The target was the substrate-binding protein of a LysR family transcriptional regulator from Alphaproteobacteria. The site combined an exposed strand, its flanking loops and one face of a neighboring helix.

Target sequence: MRDGDFDVVVTAETVSEDLYRIDHLYEEDYKVVVSKSHPLSELNTISLSTLAQTDMLDRLNCEMRDTLHGTCADHDHELYAAYRSNRVDWLVELARQGSGAVILPATAIPSDMGLVSKPIDGLEISRTVFALRYRHQTMRPGTNDLIREMARTPT

Starting 64-residue minibinder: RKISFDAMLNGKKLRVVYSKDDKSIVSKYSEDFLVEPAVNKDGQPVLRIYDKKDPDFLLEIVLR

Structure prediction before any mutation:
Amino acid sequence: MRDGDFDVVVTAETVSEDLYRIDHLYEEDYKVVVSKSHPLSELNTISLSTLAQTDMLDRLNCEMRDTLHGTCADHDHELYAAYRSNRVDWLVELARQGSGAVILPATAIPSDMGLVSKPIDGLEISRTVFALRYRHQTMRPGTNDLIREMARTPT
Amino acid sequence: RKISFDAMLNGKKLRVVYSKDDKSIVSKYSEDFLVEPAVNKDGQPVLRIYDKKDPDFLLEIVLR
């Protein structure tokens, strides 16, 4: 596995199949992330109505944001974006300080901070993670084995 | 009425106090950041905070 560069990119973004071979790897869930000192840290799961009463740390240009806000609107709830940023690390720092709740995929949650993560009650919001390769590139040895292994052991 | 914001963002200190009555920043410590009042696309008054070294990165704080 250390003998060369990998010819694959891992992403959750959809791209044109004309230029890329796309392999499905896994689904990953989104979680509500708050400080250990935040009132939501006391709950096992977070309802949409509870989220609607919470100051949200909103990610700019995030496709999951539109899905989440739309789902909340379908249940007669509106999310209040008290903070917005294109920098996830700034939102995480604000969450650690107790300034609000941020919705992150499980793999983006720092493990060594004063944060907790909670599932959203009755709602499975996820993203699909893909492996992308240019259709016209010769693969290095071991690339297919790596992709298969990533698809069998999601993170 | 005044809104106070105090944070460490990526190891850099930021402190802003905003007066809603005067619609102005009344004090700040923002050595690494540019701070400006604005109105976002939804018509809400906000504070915009930019990284001086990389101004494509920002934080919006909705003022209530």
């Amino acid at each position: 596995m250390r003998d060369g560069d990998f010819d694959v990119v891992v992403t959750a973004e959809t791209v044109s199949e004309d230029l890329y071979r796309i392999d499905h790897l896994y689904e990953e869930d989104y979680k509500v992330v708050v400080s250990k000192s935040h009132p939501l840290s006391e709950l096992n799961t977070i309802s949409l109505s509870t989220l609607a009463q919470t100051d949200m740390l909103d990610r700019l240009n995030c496709e999951m944001r539109d899905t989440l806000h739309g789902t909340c609107a379908d249940h007669d709830h509106e999310l209040y974006a008290a903070y917005r940023s294109n920098r996830v690390d700034w939102l995480v720092e604000l969450a650690r300080q107790g300034s609000g709740a941020v919705i992150l995929p499980a793999t983006a949650i720092p493990s060594d901070m004063g944060l907790v993560s909670k599932p959203i009650d009755g709602l499975e919001i996820s993203r699909t993670v893909f492996a992308l390769r240019y259709r016209h590139q010769t693969m290095r040895p071991g690339t297919n084995d790596l992709i298969r292994e990533m698809a069998r052991t999601p993170t | 009425r005044k809104i106070s914001f105090d944070a460490m963002l990526n190891g850099k200190k930021l402190r802003v106090v905003y007066s809603k009555d005067d619609k102005s920043i009344v004090s700040k410590y923002s050595e690494d950041f540019l701070v400006e009042p604005a109105v976002n696309k939804d018509g809400q008054p906000v504070l915009r905070i930019y990284d001086k070294k990389d101004p494509d990165f920002l934080l919006e704080i909705v003022l209530r």

All structures were computed, and every change in binding reflects how a prediction model rated the interface, with nothing measured.

Below, residues numbered 80 and up are the target's, and lower numbers are the binder's. The binder's last strand paired with the target backbone at Ala82 and Arg84, while its hydrophobic side chains covered Tyr83 on the strand and Trp90 and Leu94 on the helix. The starting design served as the initial reference.

Mutant 1 was F57I, at a loop phenylalanine that lay against Arg87. It was predicted to be neutral and was not kept. Ile57 reached Trp90 as well as Arg87, so the aromatic ring seemed dispensable.

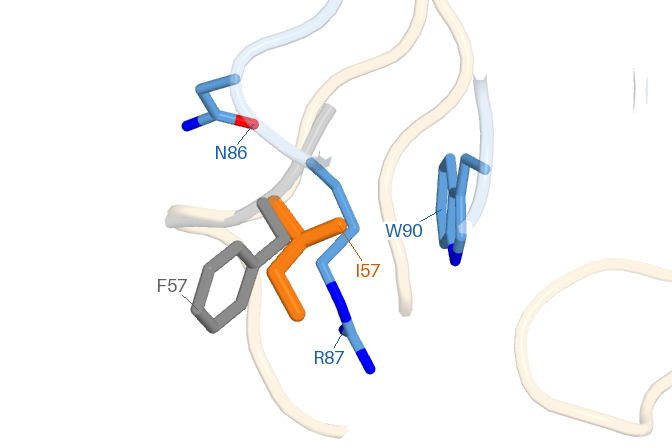
F57I near target Asn86, Arg87 and Trp90, with the old side chain gray, the new one orange and target residues blue. Here and below, any dashes link polar atoms that lie close in one sampled model; a bond that most other predictions lack is treated as absent in the text.

Mutant 2 combined F57N at that same position with V62I, where valine touched Tyr80 and Ala82 and paired with the Ala82 backbone. The modelled interaction got stronger, making this the reference. Asn57 contacted Arg87 and Trp90, while Ile62 kept the backbone pairing and traded Tyr80 for Arg84. A polar residue may suit the exposed loop, or isoleucine may cover the strand better, but neither mutation was tested alone.

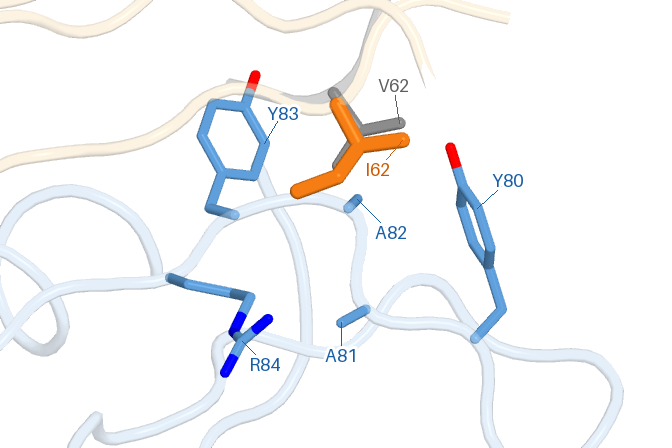
V62I beside the target stretch from Tyr80 to Arg84.

Mutant 3 carried two loop mutations, K53E and D56E. Lys53 had no steady target contact, and Asp56 made a backbone hydrogen bond to Asn86. The pair ranked about level with the reference, which stayed. Glu56 preserved the bond, as expected for a main-chain contact, and Glu53 found no partner. Met8 lost a backbone bond to Gln97 at no apparent cost.

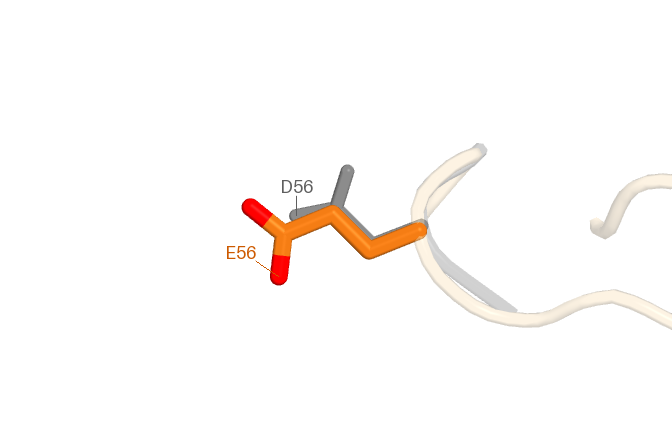
D56E, with no target residue close enough to be drawn.

Mutant 4, N10G, replaced a loop asparagine that only grazed Arg87, Asp89 and Trp90. This was computed to be favorable and became the reference. Gly10 merely brushed Trp90, so the contacts offered no explanation. Glycine's wider range of backbone angles may have eased the turn beside Leu9.

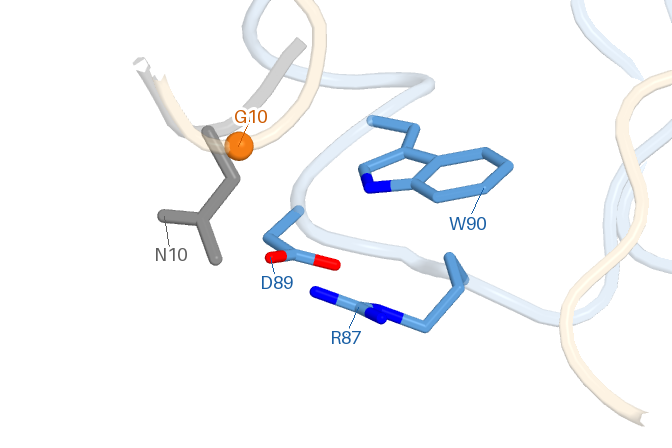
N10G near target Arg87, Asp89 and Trp90.

Mutant 5 paired L9H with E60P. Leu9 rested on Trp90 and Leu94, while Glu60 formed both a backbone hydrogen bond and a salt bridge with Arg84. It ranked far worse and was dropped. The model could not place the binder with confidence. Proline lacks the amide hydrogen used in strand pairing, and histidine is polar for such a greasy patch, so either could have been responsible.

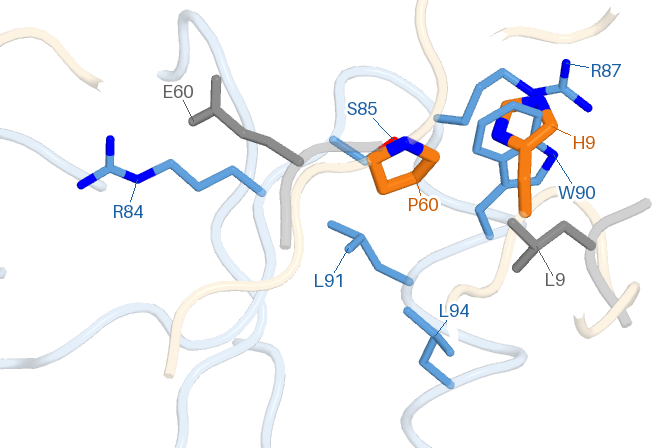
E60P and L9H laid onto the earlier design's pose, near target Arg84, Trp90 and Leu94.

Mutant 6 changed those two positions differently, with L9R and E60D, and added D42E at a loop residue then in marginal contact with Arg84. The modelled interaction became much weaker, leaving the reference in place. Arg9 retained Trp90 and formed a salt bridge with Asp89, but lost Leu94 and brought its positive charge close to Arg87. The shorter Asp60 kept its backbone bond but not its salt bridge, and Glu42 remained marginal. The new ion pair probably could not repay those losses.

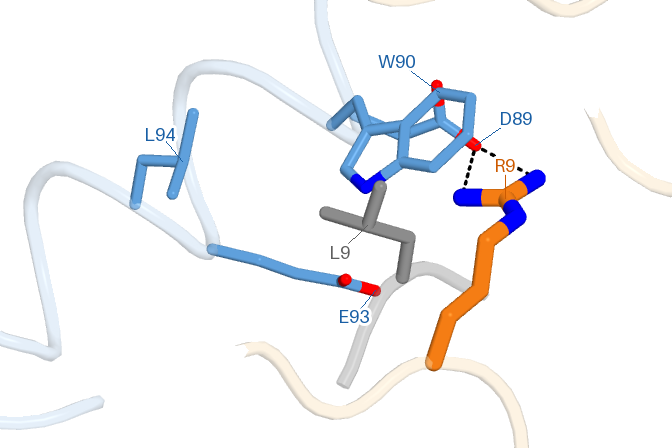
L9R among target Asp89, Trp90, Glu93 and Leu94.

Mutant 7 made L59N and I62L in the pairing strand. Leu59 sat against Tyr83, Trp90 and Leu94, and Ile62 against Ala82, Tyr83 and Arg84. This was predicted to be strongly deleterious and was discarded. Asn59 hydrogen-bonded to Tyr83 and Ser85 but no longer reached Leu94, while Leu62 shifted toward Tyr80 and Ala81. Burying an amide in the hydrophobic center was the likelier problem, though leucine also favors strands less than isoleucine does.

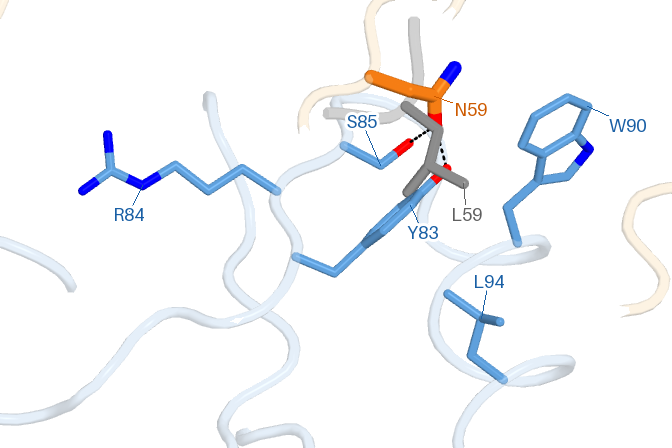
L59N surrounded by target Tyr83, Ser85, Trp90 and Leu94.

Mutant 8 brought together F5W, A7I and F33K. Phe5 contacted Tyr83 and Leu94, Ala7 scarcely reached Leu94 and Gln97, and Phe33 leaned on Trp90. It ranked better and took over as the reference. Trp5 gave up Leu94 but both packed against and hydrogen-bonded to Tyr83, Ile7 now covered Leu94, and Lys33 still lay on Trp90. Met8 also settled against Gln97, and Gly11 gained a backbone bond to Glu93. Fuller coverage of the helix plausibly helped, although no single mutation could be credited.

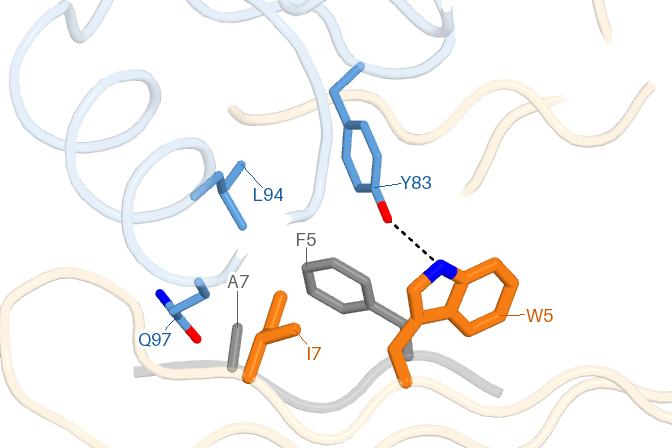
F5W and A7I facing target Tyr83, Leu94 and Gln97.

Mutant 9 was I3Q with M8V, both in the first strand. Ile3 had no consistent target contact, whereas Met8 touched Gln97 and bonded to it through the backbone. The result was computed to be unfavorable and was set aside. Val8 kept both interactions and Gln3 made none, so the contacts did not account for the decline. Losing Ile3 may have loosened the binder's own fold.

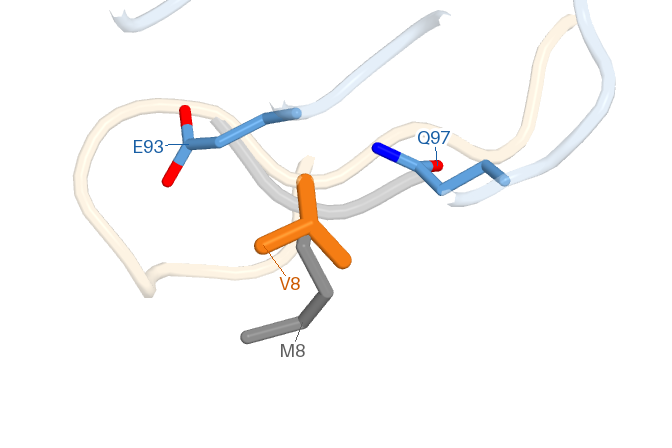
M8V beside target Glu93 and Gln97.

Mutant 10, M8Y, put an aromatic ring in place of that methionine next to Gln97. The modelled interaction was essentially unchanged, and the reference stood. Tyr8 lost the packing but held the backbone bond, suggesting that the side chain mattered little here.

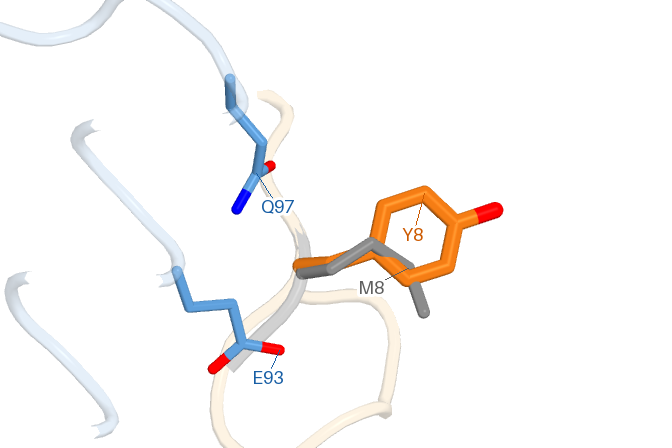
M8Y beside target Glu93 and Gln97.

Mutant 11 was L58I, at a strand residue whose backbone bonded to Ser85 and Asn86. The prediction was neutral, so it was not adopted. Ile58 made the same bonds, consistent with a position that worked through its main chain.

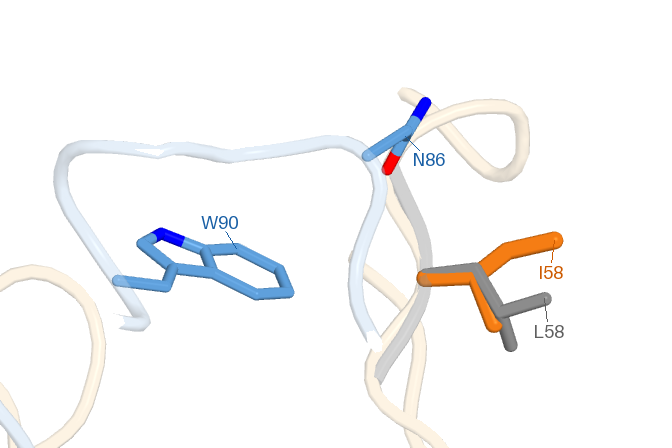
L58I near target Asn86 and Trp90.

Mutant 12, L9M, altered only the leucine lying on Trp90 and Leu94. The modelled interaction weakened, and leucine was retained. Met9 touched Trp90 but not Leu94, and Asp51 also slipped off Trp90. Arginine had missed Leu94 too, so leucine's branched shape seemed important for spanning both helix residues.

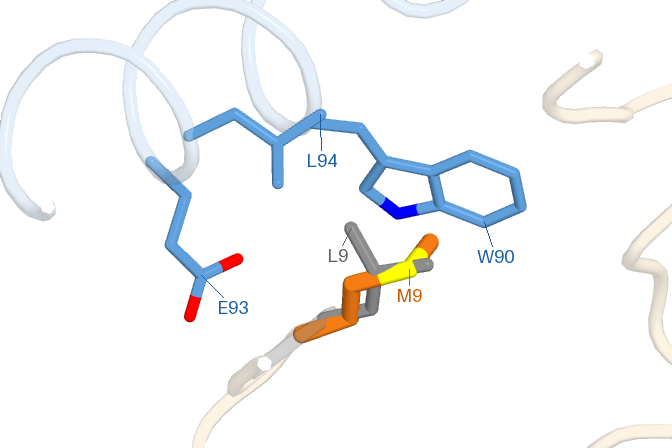
L9M facing target Trp90, Glu93 and Leu94.

Mutant 13 combined M8V at the Gln97 contact, K41D at a loop lysine without a steady target partner, and L58I beside Ser85 and Asn86. It ranked much like the reference and did not replace it. Val8 and Ile58 kept their backbone bonds, Val8 no longer packed on Gln97, and Asp41 stayed out of contact. Valine therefore looked tolerable at position 8, pointing toward I3Q as the trouble in mutant 9.

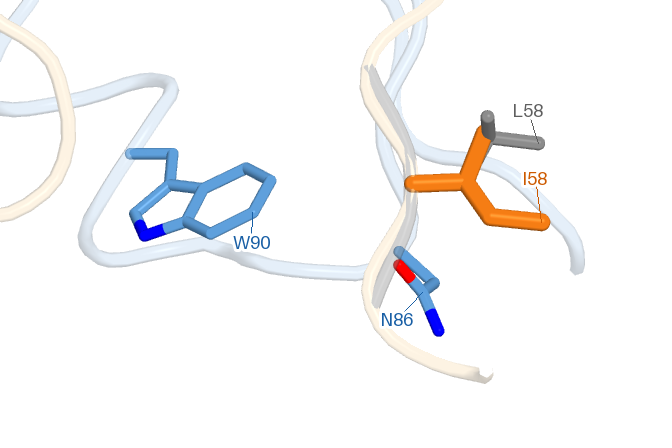
L58I in the triple mutant, near target Asn86 and Trp90.

Mutant 14 consisted of I7L, M8V and K33Y, at residues touching Leu94, Gln97 and Trp90, respectively. The set was predicted to be deleterious and was rejected. Tyr33 stayed on Trp90, but Leu7 hardly reached Leu94, Val8 lost Gln97, and the bond from Gly11 to Glu93 disappeared. The first strand had apparently eased away from the helix, perhaps because leucine fitted less well than isoleucine.

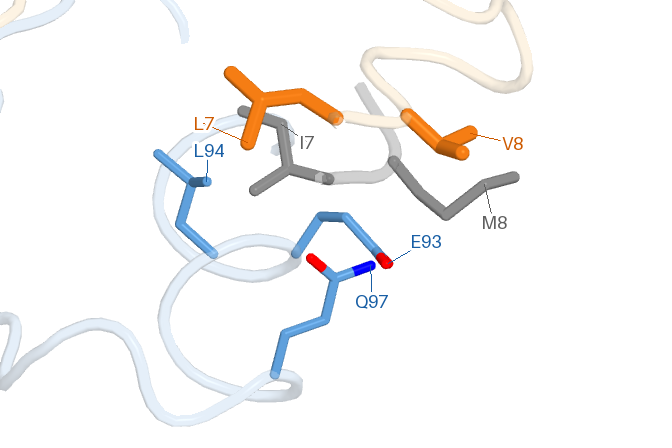
M8V and I7L opposite target Glu93, Leu94 and Gln97.

Mutant 15 joined I7L, at the Leu94 contact, with K23I, at a strand lysine that made no steady contact with the target. It was computed to be highly unfavorable, and the reference was kept. Leu7 did reach Leu94 and Ile23 stayed off the target, but Leu9 lost Leu94 and Met8 stopped packing on Gln97. Either mutation could have shifted the sheet against the helix.

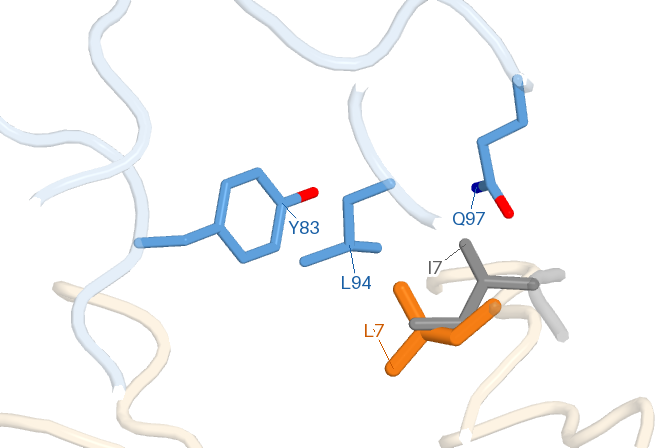
I7L near target Tyr83, Leu94 and Gln97.

Mutant 16 carried M8V, next to Gln97, along with K23I and V26S, where neither original residue steadily touched the target. It ranked far worse and was not carried forward. Val8 kept its Gln97 contacts and the other two remained off the interface, yet Leu9 lost Leu94, and Lys33 and Asp51 both lost Trp90. An indirect change in the binder's fold seemed likely. K23I, shared with mutant 15, was a suspect, but replacing a strand valine with serine could also have contributed.

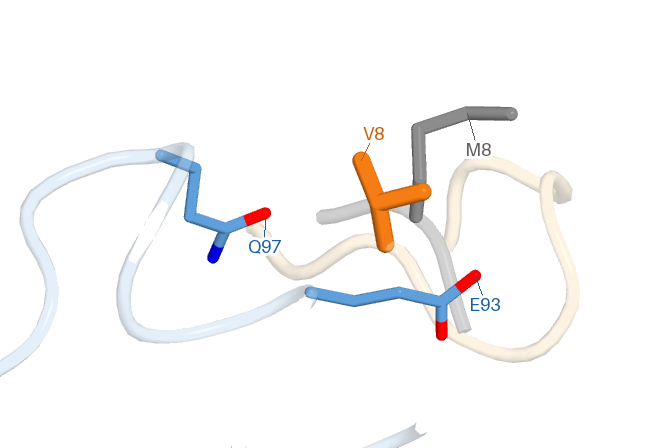
M8V in the triple mutant, beside target Glu93 and Gln97.

The best design overall was mutant 8, which carried F5W, A7I, N10G, F33K, F57N and V62I. It ranked far better than the start, and its interface was predicted with confidence.

Final sequence: RKISWDIMLGGKKLRVVYSKDDKSIVSKYSEDKLVEPAVNKDGQPVLRIYDKKDPDNLLEIILR

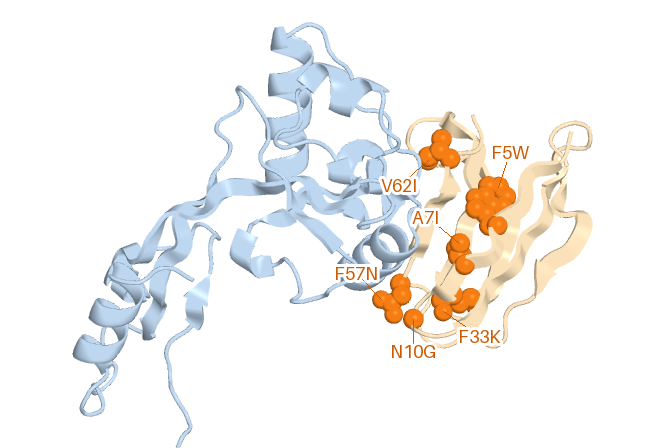
The final complex, with the target pale blue, the binder pale orange and the side chains that differ from the start as orange spheres.

For this target, the predictions favored an unbroken binder strand from positions 58 to 62, bonding to the target from Ala82 to Asn86, with hydrophobic cover over Tyr83, Trp90 and Leu94. That cover came from leucines at 9 and 59, isoleucines at 7 and 61, and tryptophan at 5. The best design also had glycine at 10 near Glu93, and Asp42 and Glu60 as acidic neighbors for Arg84. Positions 8, 56, 57 and 58 tolerated the substitutions tried in at least one setting.

The predictions argued against polar or charged residues at 9 and 59, even when they made new hydrogen bonds or salt bridges, and against proline in the pairing strand. Even methionine at 9 ranked worse, as did both mutants with leucine at 7. Ile3, Lys23 and Val26 also looked best left alone, since every mutant that changed them fell behind although they made no steady contact with the target.